Residue replacements in a minibinder designed against Streptomyces methylglyoxal synthase

Target sequence: MRVALVAQNGKKEALRAWATKHEAKLAGHDLVATGGTAQVLTECGLTARALASGPLGGDLHVAHLVATGEVDICIFLRDPAVHPAHEADVSALVRLALVHDVPLAQNESTANAVLTALL

Starting binder sequence (91 residues): SLLFNGDNPKEQLIFLLLLQVFLSAIKKFFDFVGAGGKASKEELKKIREILRDYAKSAVKQGRKAKAKQEIIDMVKEKAEEADKVIEKLLN

The site on methylglyoxal synthase comprised a loop from Ala50 to Gly57, a helical stretch from Leu60 to Thr68, and another from Ala88 to His100. The binder's first helix lay across both helical stretches and reached the loop, while its second helix faced the loop and target Leu60, His61 and His64. All structures and binding effects described here were predicted by computation, and none was measured.

Every replacement was made in the binder. Each trial was built on and compared with the running best, initially the starting design.

Trial 1. Leu18 to Gln, Lys28 to Arg, Phe32 to Val and Leu51 to Asp together had a strongly negative predicted effect. Arg28 kept the salt bridge to target Asp89 and added one to Asp59, Val32 met target Leu56 instead of Pro55, and Gln18 stayed against target Ala67. Asp51, however, gave up the binder leucine's contact with target Leu56. Lost hydrophobic cover on the loop may have outweighed the added charge pairing.

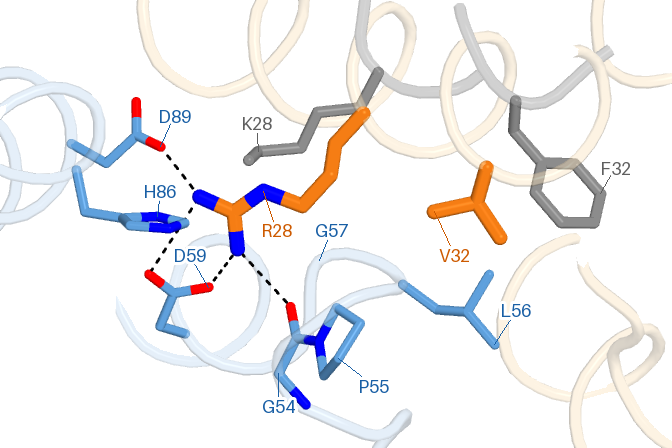
Lys28 to Arg and Phe32 to Val near target Pro55, Leu56, Asp59 and Asp89, with old side chains in gray, new ones in orange and target residues in blue. Dashes in these pictures mark polar contacts in a single prediction; the text goes by what most predictions agree on, which may be fewer bonds.

Trial 2. For Ile47 to Ser, Ile50 to Leu, Asp53 to Asn and Tyr54 to Leu, the predicted effect was positive, and this variant became the running best. Ser47 largely withdrew from the target loop, Leu50 settled against target Gly57 and His61, and Asn53 remained at the edge of target His64. Leu54 kept the tyrosine's contact with target His64 but lost its hydrogen bond to the His61 backbone. On the first helix, Val21, Ala25 and Phe32 gained contacts with target Ala63, Leu60 and Leu56, respectively. Smaller side chains on the second helix may have let the first seat better, though no replacement could be credited individually.

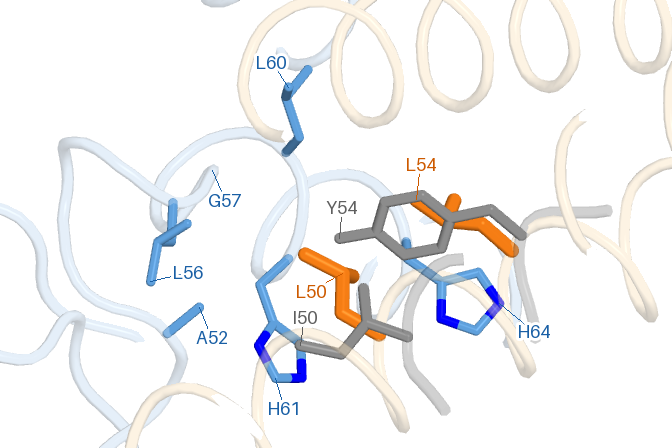
Ile50 to Leu and Tyr54 to Leu beside target Leu56, Gly57, Leu60, His61 and His64.

Trial 3. Lys28 to Tyr was predicted to be essentially neutral and was not retained. The salt bridge to target Asp89 gave way to hydrogen bonds with Asp89 and His86, and the ring lay against target Gly57, Leu60 and His86. A side chain combining nonpolar surface with a hydrogen-bonding tip could apparently stand in for the charge.

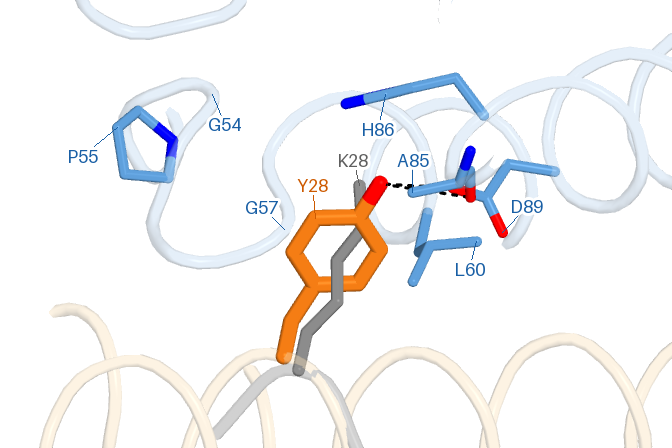
Lys28 to Tyr among target Gly57, Leu60, His86 and Asp89.

Trial 4. Leu13 to Pro, Leu17 to Phe, Phe32 to His and Glu43 to Ile produced a large negative predicted effect. The binder could not be placed reliably, so its new contacts were unknown. Leu17 had rested against target Arg95 and Leu96, and Phe32 against target Pro55 and Leu56. Disturbing both ends of the interface while putting proline into a helix was a plausible cause.

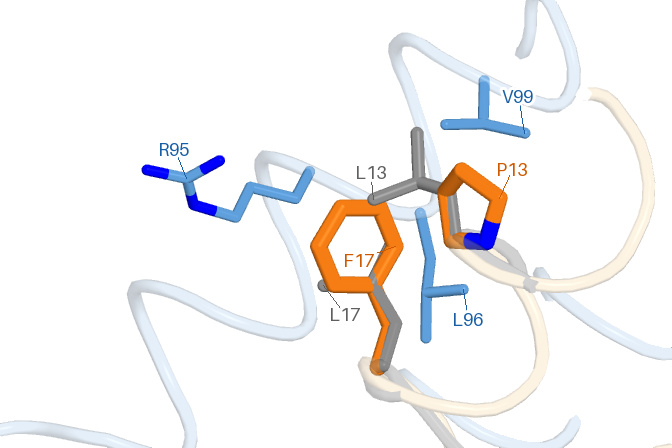
Leu17 to Phe and Leu13 to Pro with target Arg95, Leu96 and Val99.

Trial 5. On its own, Val21 to Asp had a sharply negative predicted effect. Valine had fitted against target Leu60 and Ala63. Aspartate still reached Leu60 but lost Ala63, and its negative charge lay close to that of target Asp89. Charge repulsion and the cost of stripping water from a carboxylate in a hydrophobic patch probably explained the result.

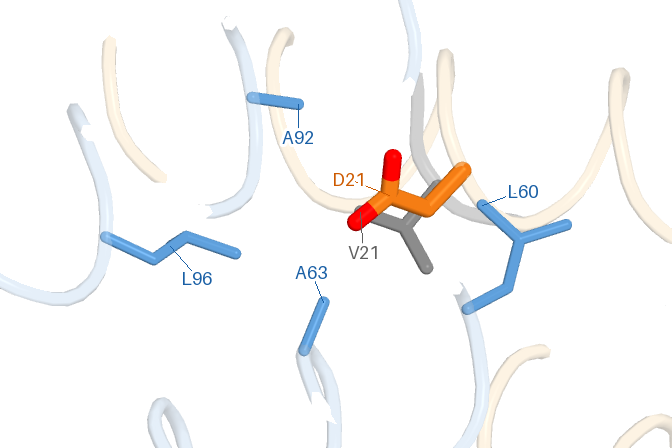
Val21 to Asp near target Leu60, Ala63, Ala92 and Leu96.

Trial 6. The predicted effect of Gln20 to Met, Ala25 to Leu, Ala39 to Phe and Asn53 to Gln was strongly negative. Gln20 had hydrogen-bonded to the backbone of target Ala88 and touched Ala92, whereas Met20 made no lasting contact. Leu25 and Phe39 both reached target Leu56, which binder Phe32 lost, and Gln53 stayed peripheral. The added bulk may have displaced useful contacts around the loop.

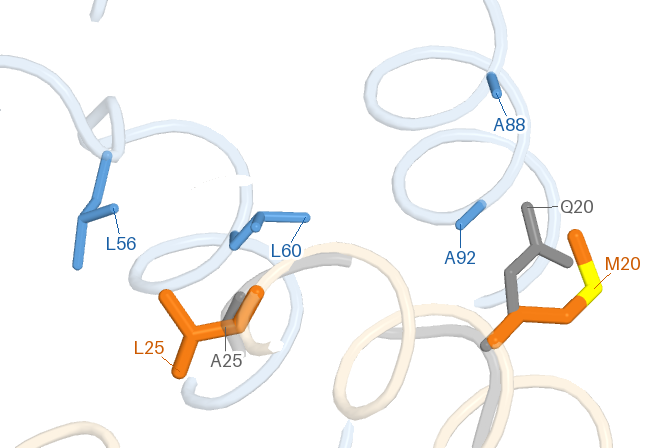
Ala25 to Leu and Gln20 to Met with target Leu56, Leu60, Ala88 and Ala92.

Trial 7. Leu17 to Glu, Ala25 to Glu, Phe32 to Leu and Lys46 to Arg were introduced together, with a heavily negative predicted effect. No dependable binding arrangement emerged. Leu17 and Ala25 had lain against target Leu96 and Leu60, respectively, so glutamates there would have brought charge to nonpolar surfaces. That was a likely explanation, although the other replacements could also have contributed.

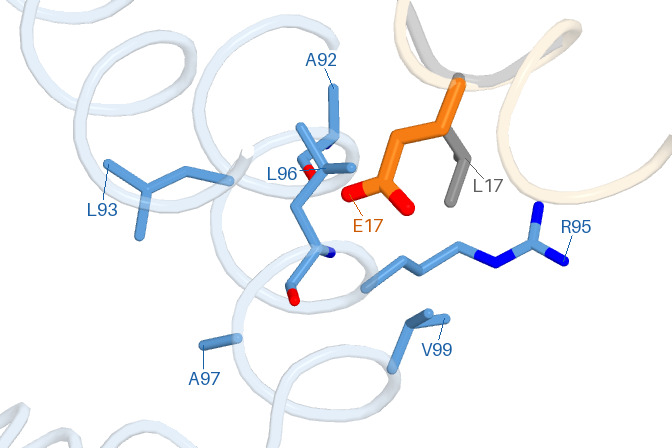
Leu17 to Glu, with the variant laid onto the earlier design's pose, near target Arg95, Leu96 and Val99.

Trial 8. Combining Ile14 to Trp, Leu17 to Met, Asn53 to His and Leu54 to Pro gave a large negative predicted effect. Trp14 met target His100 rather than Val99, which Met17 now reached along with Arg95 and Leu96. His53 and Pro54 both touched target His64. Elsewhere, Gln20 lost target Ala88 and Ala92, and Val21 lost target Ala63. The bulky tryptophan may have shifted the first helix, or the proline may have strained the second.

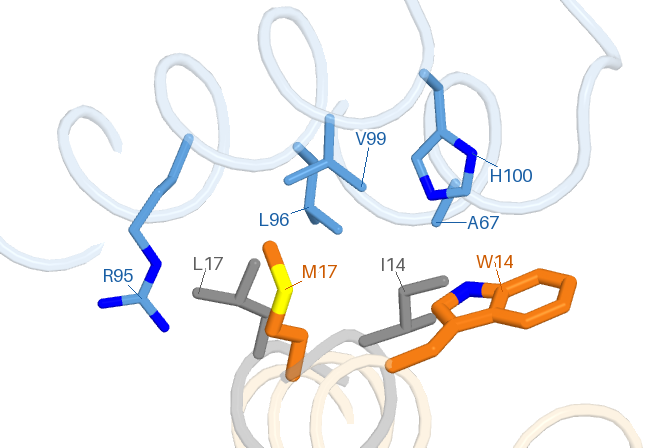
Leu17 to Met and Ile14 to Trp beside target Arg95, Leu96, Val99 and His100.

Trial 9. With Ile14 to Leu, Leu18 to Arg, Gln20 to His and Ala39 to Ser, the predicted effect was strongly negative. Leu14 only grazed target Val99, and His20 kept target Ala92 but not the hydrogen bond to Ala88. Ser39 changed little, while binder Ser57 lost its hydrogen bond to target His64. New hydrogen bonds from Arg18 to the target Ala67 backbone and from Glu43 to target Ser53 apparently did not compensate.

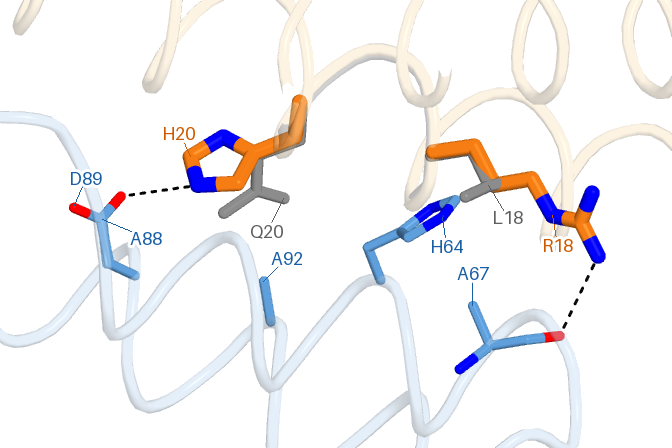
Gln20 to His and Leu18 to Arg near target Ala67, Ala88 and Ala92.

Trial 10. Leu18 to Asn, Glu43 to Gln, Lys46 to Ile and Asn53 to Met had little net predicted effect, and the running best was unchanged. Ile46 exchanged a hydrogen bond to the target Ala50 backbone for contact with target Leu51 and Ala52. Gln43 hydrogen-bonded to target Ser53, Met53 leaned on target His64, and Asn18 remained marginal. Meanwhile, Gln20 and Ser57 lost their hydrogen bonds to target Ala88 and His64, respectively, so gains and losses may have cancelled.

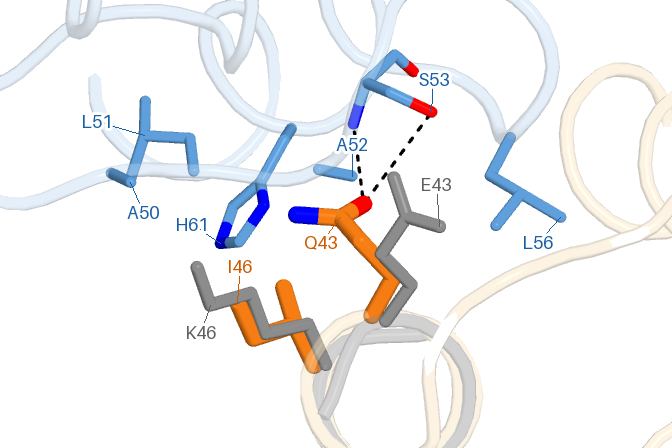
Lys46 to Ile and Glu43 to Gln along target Ala50, Leu51, Ala52 and Ser53.

Trial 11. Gln20 to Phe, Ser24 to Tyr, Glu43 to Gln and Leu50 to Ala yielded a substantial negative predicted effect. Both new rings touched target Ala88, and Tyr24 extended from target Leu60 to Asp89, but the hydrogen bond from position 20 was gone. Gln43 bonded to the target Ser53 backbone, and Ala50 of the binder kept target His61 but lost Gly57. The rings may have been too large for this part of the interface, though the contacts did not establish a cause.

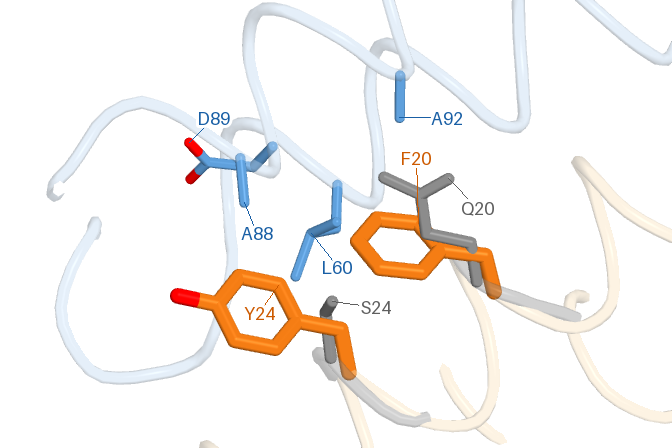
Ser24 to Tyr and Gln20 to Phe with target Leu60, Ala88, Asp89 and Ala92.

Trial 12. The predicted effect was negative for Leu13 to Pro, Phe32 to Ile, Ala39 to Ser and Leu50 to Phe. Pro13 lost the leucine's faint contacts with target Arg95 and Val99. Ile32 preserved contact with target Pro55 and Leu56, and Ser39 still brushed Leu56. Phe50 met target Leu60 and His61, while binder Ala25 lost Leu60. Competition for that leucine, or helix distortion by proline, could have been responsible.

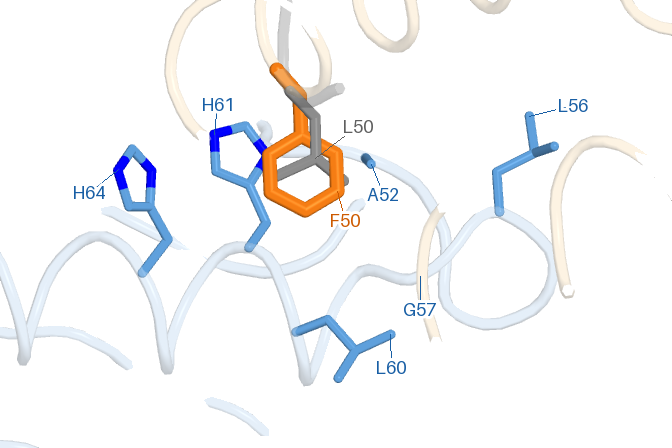
Leu50 to Phe among target Gly57, Leu60, His61 and His64.

Trial 13. Lys28 to Leu, Lys46 to Gln, Leu50 to Ser and Asn53 to Thr had a strongly negative predicted effect. Leu28 lost the salt bridge to target Asp89 and, unlike tyrosine, could offer no hydrogen bond instead. Ser50 traded nonpolar contact for a hydrogen bond to target His61. Gln46 reached target Leu51 and Ala52, and Thr53 met target His64, but these gains seemingly fell short of the losses at positions 28 and 50.

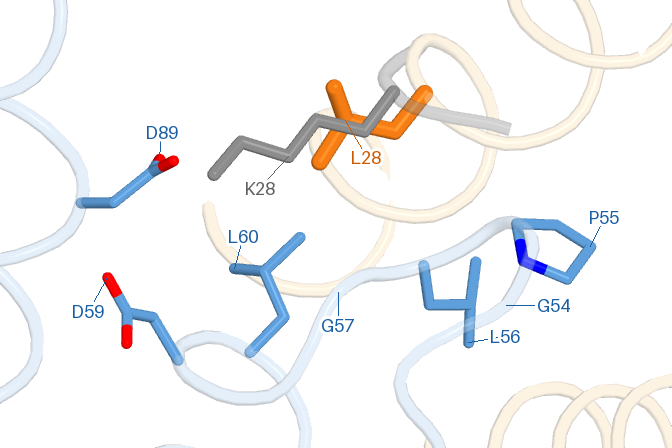
Lys28 to Leu near target Pro55, Leu56, Leu60 and Asp89.

Trial 14. Lys76 to Glu left predicted binding about the same and was not carried forward. The position lay on the binder's third helix, where neither side chain made a persistent contact with the target. Its distance from the interface probably explained why reversing the charge mattered so little.

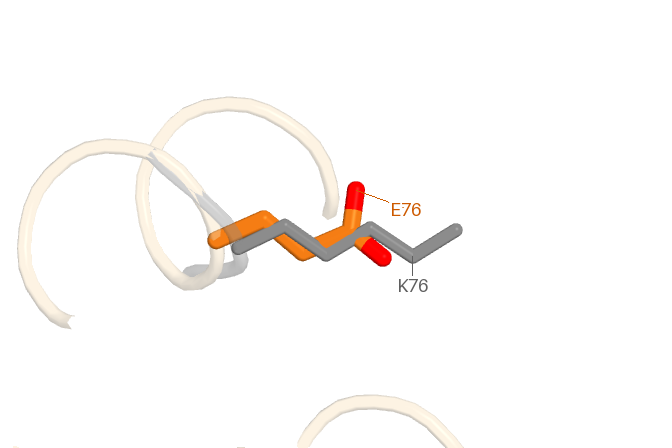
Lys76 to Glu, with no target residue close enough to be drawn.

Trial 15. The single replacement Glu43 to Tyr had a large negative predicted effect. Glutamate had only skimmed target Ser53 and Leu56, whereas tyrosine pressed against target Gly54 and Pro55. Binder Phe32, Ala25 and Gln20 lost target Leu56, Leu60 and Ala92, respectively, although other contacts formed, including a hydrogen bond from Ser24 to target Asp89. The ring appeared to push the binder into a less favorable position.

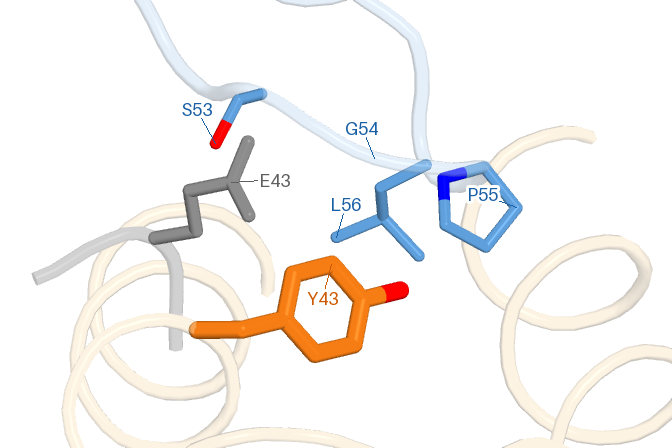
Glu43 to Tyr beside target Ser53, Gly54, Pro55 and Leu56.

Trial 16. Lys46 to Ile alone had a positive predicted effect and was adopted into the running best. The hydrogen bond to the target Ala50 backbone was replaced by contact with target Leu51 and Ala52, while binder Leu50 lost target Gly57. A compact hydrophobic side chain probably suited this nonpolar patch better than a flexible, charged one. The accompanying replacements in trial 10 had apparently masked this benefit.

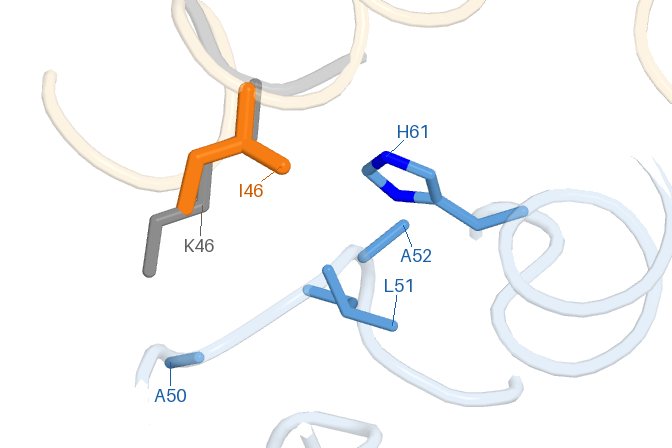
Lys46 to Ile with target Ala50, Leu51, Ala52 and His61.

Trial 17. For Ile14 to Leu, Phe32 to Gly, Asn53 to Glu and Ser57 to Asp, the predicted effect was strongly negative. Gly32 left target Pro55 and Leu56 without the phenylalanine's cover, and Leu14 again made only glancing contact with target Val99. Asp57 kept a hydrogen bond to target His64, but the backbone bond from position 53 to that histidine disappeared. Weaker hydrophobic contact at both ends of the first helix was a likely contributor.

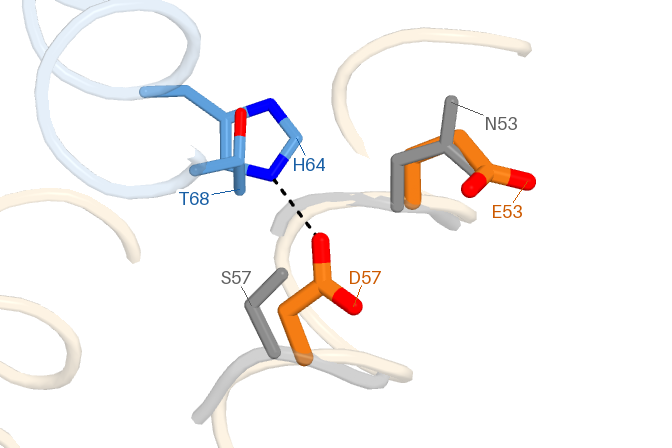
Ser57 to Asp and Asn53 to Glu near target His64 and Thr68.

Trial 18. Lys28 to Trp, Ala39 to Tyr, Ser47 to Tyr and Leu54 to Tyr resulted in a large negative predicted effect. Trp28 left target Asp89 for Leu56 and His86. Tyr39 and Tyr47 also converged on target Leu56, while Tyr54 stayed against target His64. Binder Phe32 lost target Pro55 and Ile46 lost target Leu51, suggesting that the rings crowded established contacts away from the loop.

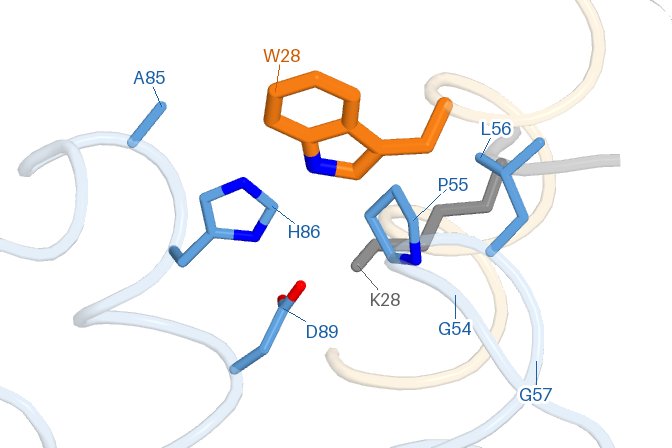
Lys28 to Trp among target Pro55, Leu56, His86 and Asp89.

The best design overall came from trial 16 and carried Lys46 to Ile, Ile47 to Ser, Ile50 to Leu, Asp53 to Asn and Tyr54 to Leu. Its predicted binding was far better than that of the starting design, and its interface was modelled with confidence.

Final binder sequence: SLLFNGDNPKEQLIFLLLLQVFLSAIKKFFDFVGAGGKASKEELKISRELLRNLAKSAVKQGRKAKAKQEIIDMVKEKAEEADKVIEKLLN

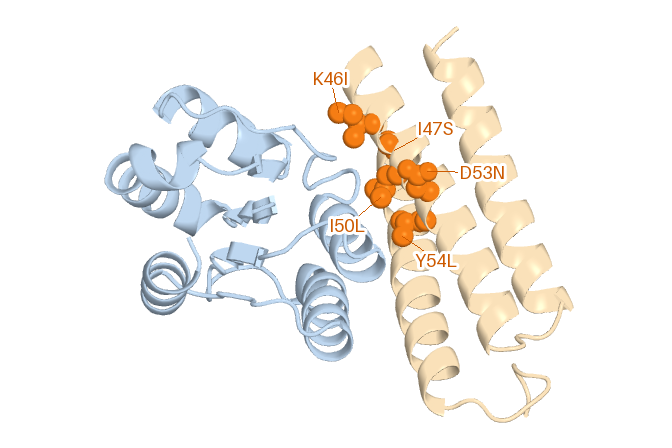
The whole final complex, with the target in pale blue, the binder in pale orange and side chains that differ from the start as orange spheres.

The predictions favored a largely nonpolar face on the binder's first helix: Ile14 against target Val99, Leu17 against target Arg95 and Leu96, Val21 against target Leu60 and Ala63, small Ser24 and Ala25 beside target Leu60, and Phe32 over target Pro55 and Leu56. Position 28 did best with a polar partner for target Asp89, either lysine or tyrosine. On the second helix, they favored Ile46 against target Leu51 and Ala52, leucines at 50 and 54 against target His61 and His64, and hydrogen bonds to target His64 from Ser57 and the Asn53 backbone.

Single replacements gave the clearest predicted guidance: use a hydrophobic side chain at 46, and avoid aspartate at 21 and tyrosine at 43. Grouped replacements argued more tentatively against helix prolines, acidic residues facing target leucines, replacing Gln20, and extra bulk around target Leu56. Across the trials, the predictions favored side chains that fitted without displacing their neighbors' contacts.